# Fitting a minibinder to Regulator of RpoS

A hydrophobic patch bordered by charges poses an awkward problem: a binder must cover the nonpolar surface without stranding polar groups away from water. This site on Regulator of RpoS, from a Flavobacteriales bacterium, combined exposed aromatic and aliphatic side chains with acidic and basic neighbours and polar loops.

Target sequence: MSTELAIQHILLVDDEEDCNFVTRMVLKRSGYAGRITCFTSASAALEHLRSGEDRPDLMFVDINMPGMTGFDLLAACESDGILPNDHTSVVMFSSSNRPCDMDQARRFRSVVGYVEKALTTEAFEQVVSGHKTRRSPEKPACA

Starting binder, 71 residues: QKLRPLRLTYTVKEKDAKEIVDEYVDLFGEDPFVFFKSPEVEPVPDPYEPRAKITFGIEAPEVNGVLLIHQ

A model of the two together, with the target as the first chain:
């Protein structure tokens, strides 16, 4: 099918390092072979994104982080003009089942999904499938 | 190499808990260097839907601050 897979860089933002480790295992076991960058704070992730050197294809962003929350991160990215962009999709990645958190996530145009922890291979495949569908019409016309 | 303990606690929909446990046991149970402890599952109160708390105990090798994943 798609030989490039549209996704070559995934950014994980979660204050629990062990969750980042296990999420990486799930991604690798799902067949993802691209780069994975992990941050344990929203402020570190924001500093990285502000550098302008890196535009991830997907961001998995936890909501409940100390200090700067996942929503604060997204709001700062919008204020700085980092998001939305034509490359990056955001998935909120949370233990929260509160309807207000889901509704708030939908207000950010870059957010394409809301996935409850723990990440499964099936959930990741669904995120990848949705991302490819949004980008597939732009595939080169040559064959 | 050191073994670093990981203690993972997830609160999930009760209807999803068995599938998640089964998948994570499969992820860790075939790794010869990851020492897995049986997951614990308990129901928890929730105002919106039945939920369960899953706790996994894992010990994984670490070198220079990097957890090793063997395939």
């Amino acid at each position: 099918m798609s030989t490039e897979l549209a996704i070559q860089h995934i950014l994980l933002v979660d204050d629990e390092e062990d969750c980042n480790f296990v999420t990486r295992m799930v991604l690798k076991r799902s067949g993802y072979a691209g780069r994975i960058t992990c941050f344990t704070s929203a402020s570190a992730a924001l500093e990285h994104l502000r550098s302008g050197e890196d535009r991830p294809d997907l961001m998995f962003v936890d909501i409940n982080m100390p200090g700067m929350t996942g929503f604060d991160l997204l709001a700062a990215c919008e204020s700085d003009g980092i998001l939305p962009n034509d490359h990056t999709s955001v998935v909120m990645f949370s233990s929260s089942n509160r309807p207000c958190d889901m509704d708030q996530a939908r207000r950010f145009r870059s957010v394409v999904g809301y996935v409850e922890k723990a990440l499964t291979t099936e959930a990741f495949e669904q995120v990848v499938s949705g991302h490819k569908t949004r980008r597939s019409p732009e595939k080169p016309a040559c064959a | 190499q050191k073994l670093r303990p990981l203690r993972l606690t997830y609160t999930v929909k009760e209807k999803d808990a068995k599938e998640i446990v089964d998948e994570y046991v499969d992820l860790f149970g075939e790794d010869p260097f990851v020492f897995f402890k049986s997951p614990e599952v308990e129901p928890v109160p929730d105002p919106y839907e039945p939920r369960a708390k899953i706790t996994f105990g894992i010990e994984a090798p670490e070198v220079n601050g990097v957890l090793l994943i063997h395939q």

Computation, not experiment, supplied every structure and every judgement of whether binding rose, fell or held. Each candidate was made from, and compared with, the best design up to that point, called the parent sequence.

## 1. R4L and V12Q

Incorporating R4L and V12Q was predicted to reduce affinity sharply. In the binder's first strand, R4 had formed salt bridges with target E17 and D18, while V12 only grazed target K117 and A118. Leucine cannot pair with acids, a plausible cause, but the variant had no reliable pose and neither swap was tested alone.

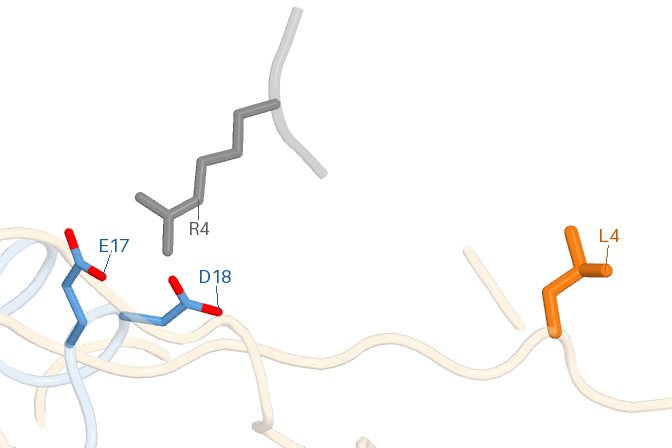
R4L near target E17 and D18, with the variant laid onto the earlier pose (old side chain gray, new orange, target residues blue). Each close-up shows one of several predicted models, with close polar atoms joined by dashes; the text follows the consensus of the predictions, so the two can differ.

## 2. T11V and I20K

In the T11V/I20K variant, predicted recognition of the target was far poorer. Strand residue T11 had brushed target S95 and K117, and I20, in the binder's first helix, had brushed target A118 and T120. Such light contacts did not explain the loss, and the variant could not be placed with confidence.

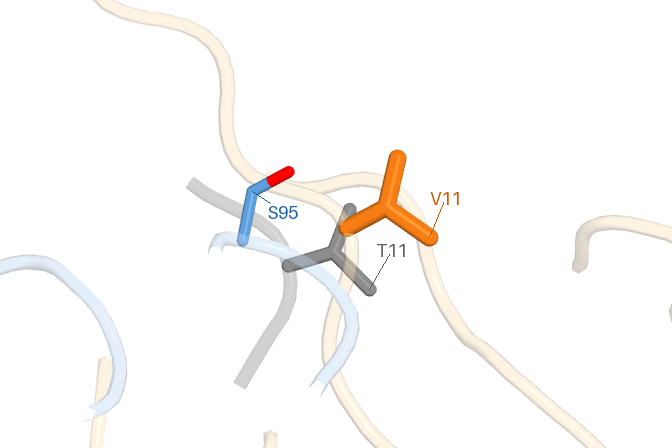
T11V beside target S95.

## 3. E23F

The binder carrying E23F outperformed the parent sequence in modelled binding and replaced it. In the first helix, E23 had rested against target T120 and T121, hydrogen-bonding to the side chain and backbone of T121. Phenylalanine gave up those bonds but stayed against both threonines and reached target V26, suggesting that covering nonpolar surface was worth more here. Nearby, binder D26 gained a salt bridge to target R29, although binder D46 and E49 lost hydrogen bonds to target N97.

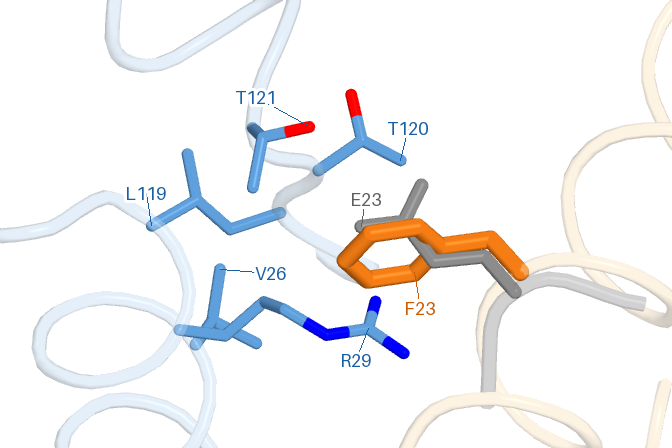
E23F among target V26, R29, L119, T120 and T121.

## 4. L68A and I69M

L68A with I69M was classed as affinity-enhancing in the prediction, and both were carried forward. In the binder's C-terminal loop, residue 68 skimmed target F21 before and after. M69 kept isoleucine's contacts with target R24, M25 and K28 but lost that with F21. Flexible methionine may have fitted those long side chains better, though the contacts offered no clear explanation.

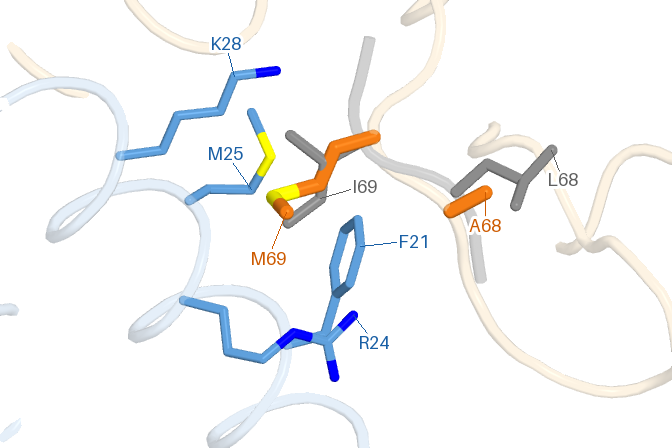
I69M and L68A near target F21, R24, M25 and K28.

## 5. E19P and F23V

E19P and F23V left the binder's predicted hold on the target much looser. Proline removed an unfavourable approach between binder E19 and target E122, but it tends to disrupt helices. V23 retained only target T120, losing V26, R29 and T121. Either a distorted helix or the smaller side chain could have been responsible.

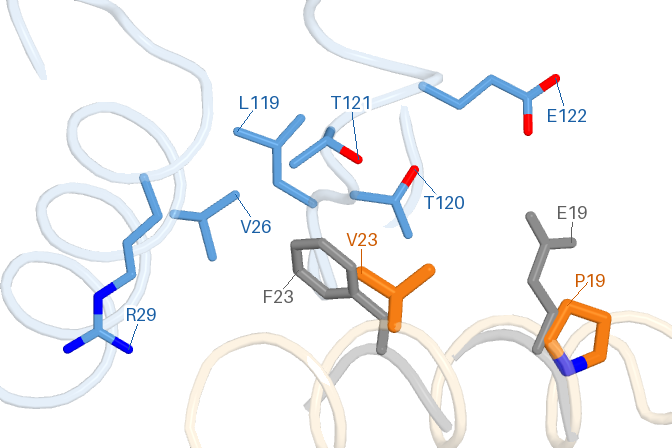
F23V and E19P with target V26, R29, L119, T120, T121 and E122.

## 6. Y48F and A68V

Incorporating Y48F and A68V was predicted to leave affinity about the same, so the parent sequence stood. Binder loop residue Y48 had lain against target N97, R98 and P99, whereas phenylalanine made no lasting contact. V68, like alanine, only grazed target F21. The packing at position 48 appeared dispensable.

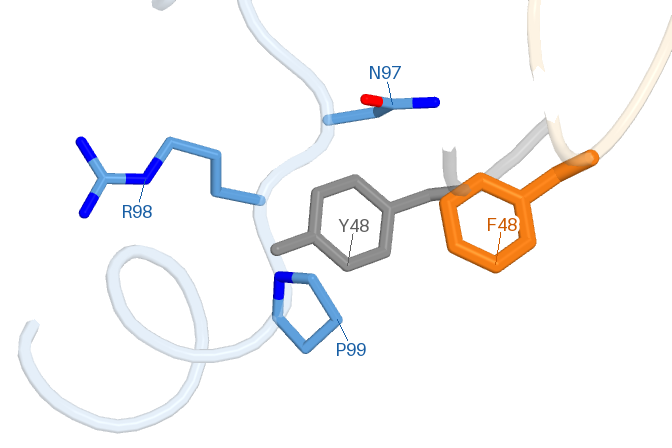
Y48F beside target N97, R98 and P99.

## 7. L8V and G57R

In the L8V/G57R variant, computed recognition was better, and it became the parent sequence. V8 kept leucine's contacts with target D18 and V22 and added C19, while neighbouring binder R7 gained a backbone hydrogen bond to D18. Valine favours strands and may have seated this one more closely. Position 57, in the third strand, made no steady target contact either way, but an indirect contribution from arginine could not be excluded.

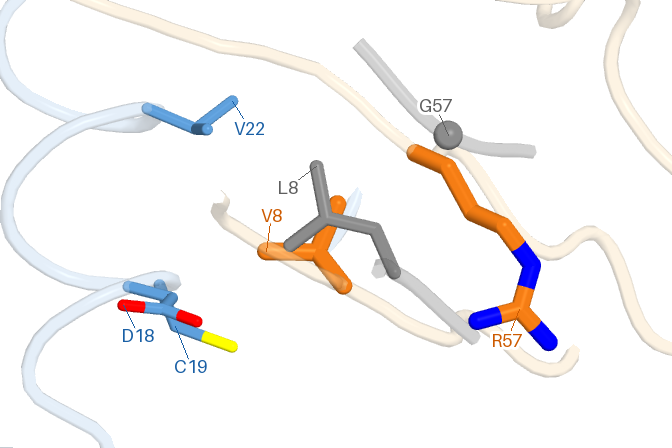
L8V and G57R, with target D18, C19 and V22.

## 8. F28K

With F28K, the binder underperformed the parent sequence in predicted binding. F28, in the first helix, had packed against target V22 and M25, and lysine made no stable contact. This hydrophobic surface probably offered nothing to repay taking a charge out of water. Gains elsewhere, including a salt bridge from binder R51 to target E116, did not compensate.

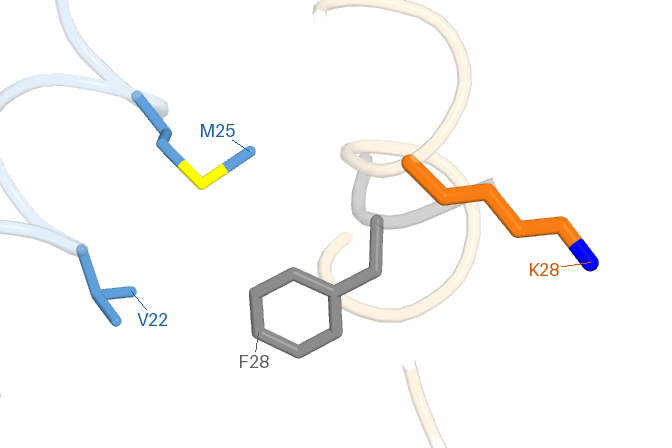
F28K facing target V22 and M25.

## 9. R7K and R51Q

R7K with R51Q came out roughly affinity-neutral in the calculation and was not retained. K7 preserved the backbone hydrogen bond to target D18. In the third strand, R51 had hydrogen-bonded to target N97 and the S95 backbone, whereas glutamine merely brushed S96. Binder D46 and Y48 also lost contacts with that target loop, which again seemed to contribute little.

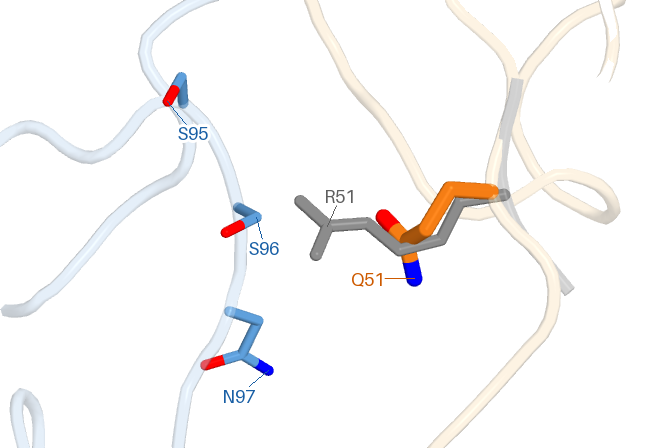
R51Q near target S95, S96 and N97.

## 10. R7T

R7T left the modelled hold on the target essentially as it was, and the parent sequence stayed. Threonine made the same hydrogen bond to target D18 as arginine and lysine. Because it came from the binder's main chain, the side chain was apparently free to vary.

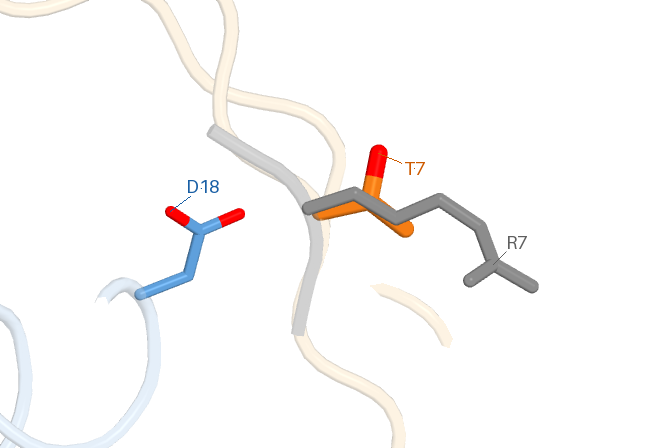
R7T beside target D18.

## 11. T11I and F23E

Incorporating T11I and F23E was expected to reduce affinity. I11 still brushed target S95 but no longer E116. Glutamate at 23 recovered its hydrogen bonds to target T121 and lost V26. This mirrored candidate 3, making the lost ring the likelier cause.

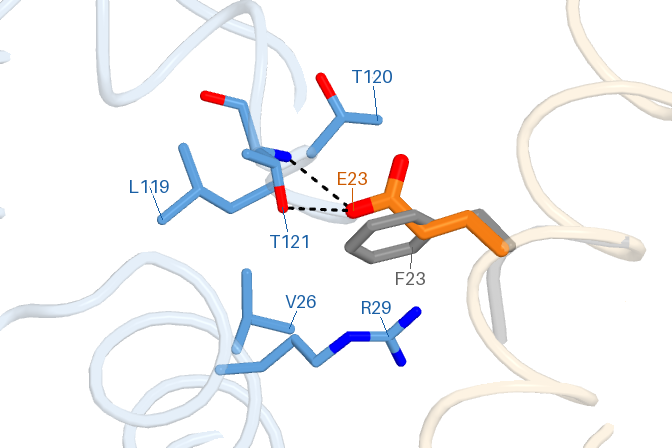
F23E among target V26, R29, L119, T120 and T121.

## 12. Y10M

In the Y10M variant, predicted recognition was poorer. Y10, in the first strand, had lain against target K117 and A118, and methionine kept only A118. Binder V8 and V12 also lost contact with target C19 and E116, respectively. The flat ring probably both covered the lysine's aliphatic stem and steadied the strand.

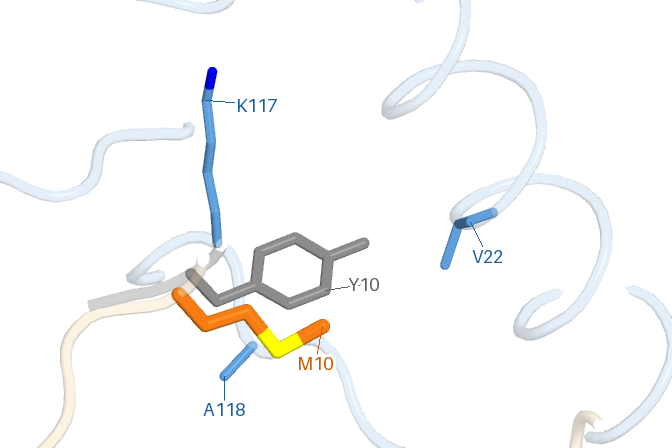
Y10M near target V22, K117 and A118.

## 13. F23M and M69L

The binder bearing F23M and M69L fell below the parent sequence in computed binding. M23 kept target T120 but lost V26 and T121, while L69 retained target F21, R24 and M25 and added K28. The contacts thus pointed to position 23, where hydrophobicity without a ring's breadth seemed insufficient, though the swaps were not separated.

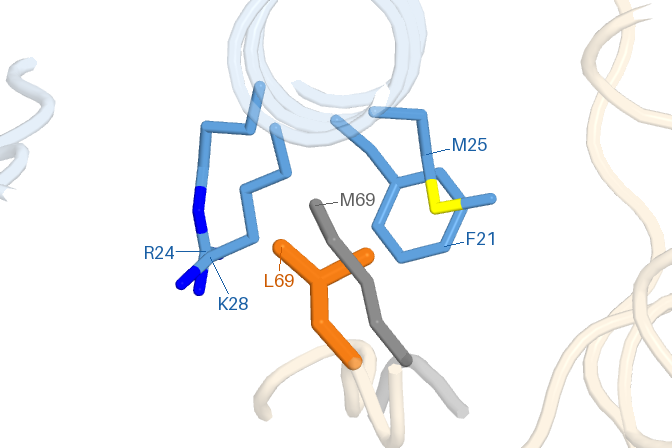
M69L against target F21, R24, M25 and K28.

## 14. D46F and R51N

D46F with R51N was predicted to be about affinity-neutral and was not carried forward. Binder loop residue 46 exchanged a hydrogen bond to target N97 for packing against S96 and R98, and N51 lost arginine's contacts with S95 and N97. Gains and losses may have cancelled, but candidates 6 and 9 suggested that this region was simply tolerant.

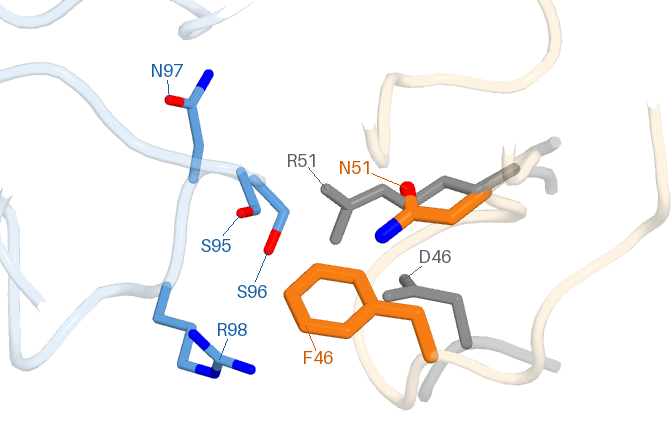
D46F and R51N along target S95, S96, N97 and R98.

## 15. L27E

L27E loosened the predicted hold on the target. Helix residue L27 had packed against target M25, V26 and R29. Glutamate made only a backbone hydrogen bond to R29, with no salt bridge, and binder E30 lost its own salt bridge to that arginine. Despite the nearby positive charge, this position appeared to need a nonpolar side chain.

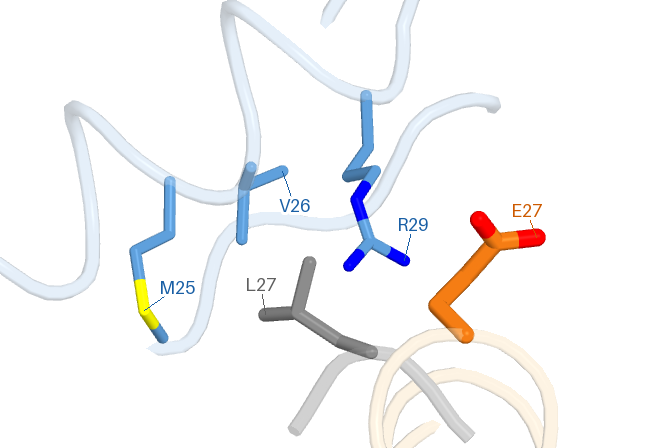
L27E beside target M25, V26 and R29.

## 16. Y24L and L67I

Incorporating Y24L and L67I was predicted to reduce affinity greatly. From the first helix, Y24 had packed against target V22, V26, A118 and L119 and hydrogen-bonded to the L119 backbone. Leucine, shorter and lacking a hydroxyl, only grazed V22. Loop residue 67 stayed against target F21, so losing the tyrosine was the more probable cause.

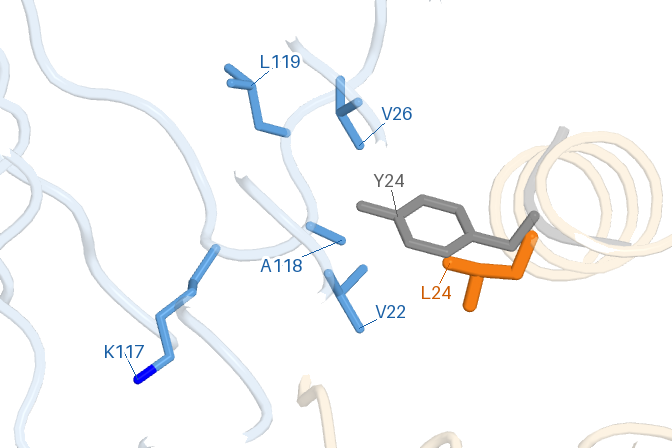
Y24L among target V22, V26, K117, A118 and L119.

## 17. L6R and T11G

In the L6R/T11G variant, computed recognition remained intact, without a gain to displace the parent sequence. In the first strand, R6 kept leucine's packing on target D18 and F21 and added a salt bridge to D18. G11, like threonine, skimmed target S95 and E116. Losses elsewhere, including binder L67 against target F21, may have offset the new ion pair.

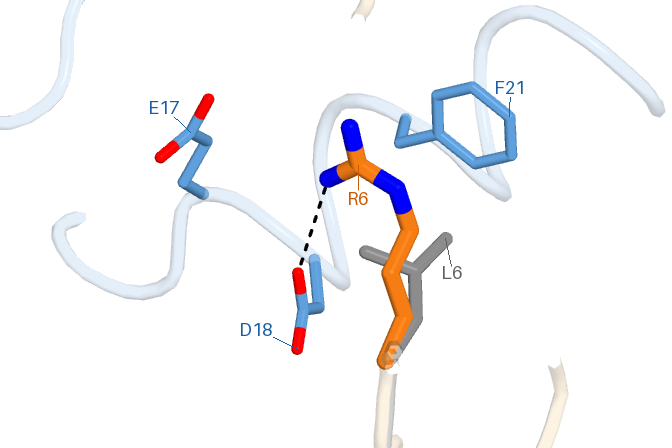
L6R near target E17, D18 and F21.

## 18. P39A and A68L

The binder carrying P39A and A68L outperformed the parent sequence in predicted binding, and both swaps were kept. Position 39, in the second strand, had no steady target contact before or after, and the restored L68 still only grazed target F21. Elsewhere, binder D31 gained packing on target M25, V34 on target F21, and D26 a backbone hydrogen bond to target R29. Removing proline may have let the binder settle differently, but the swapped residues' own contacts did not explain the gain.

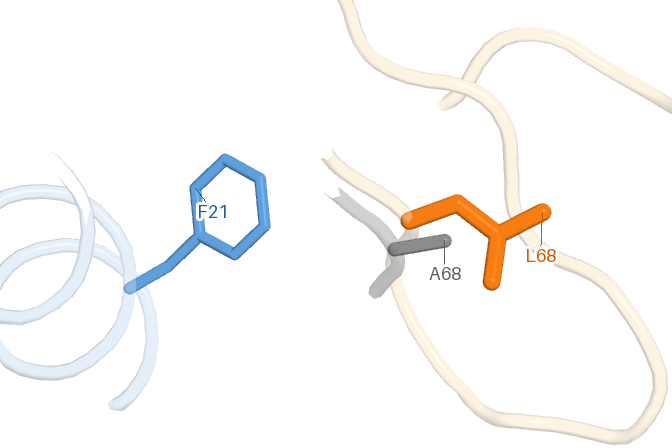
A68L beside target F21.

## The resulting design

Candidate 18 was the best overall, with a confidently modelled interface and far better predicted binding than the start. It differed from the starting binder by L8V, E23F, P39A, G57R and I69M.

Final sequence: QKLRPLRVTYTVKEKDAKEIVDFYVDLFGEDPFVFFKSAEVEPVPDPYEPRAKITFRIEAPEVNGVLLMHQ

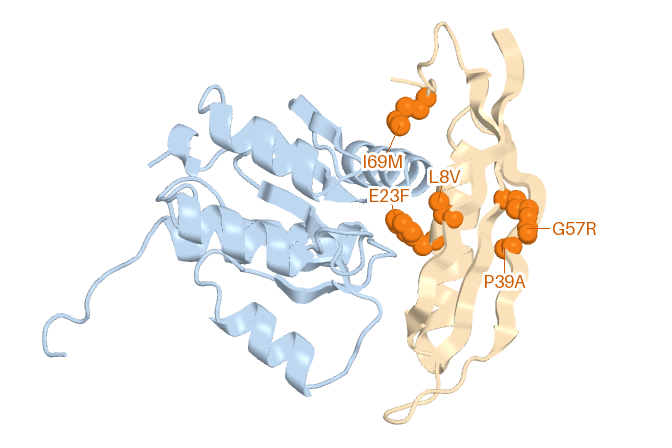
The whole final complex, with the target pale blue, the binder pale orange and side chains that differ from the start as orange spheres.

## What this target wants from a binder

The predictions favoured nonpolar coverage of target V22, M25 and V26 by the binder's first helix: phenylalanine at 23, leucine at 27, phenylalanine at 28, and tyrosine at 24, which also hydrogen-bonded to the target L119 backbone. On the first strand, they favoured tyrosine at 10 against target K117 and A118. With less certainty, since these were changed only in pairs, they supported arginine at 4 beside target E17 and D18, valine at 8, and methionine at 69 against target R24 and M25.

Binder position 7 was permissive, as 46, 48 and 51 appeared to be, and an added salt bridge from position 6 brought no evident benefit. The predictions argued against charges at binder positions 23, 27 and 28, against replacing the rings at 10, 23 and 24 with aliphatic side chains, and, tentatively, against proline within the first helix.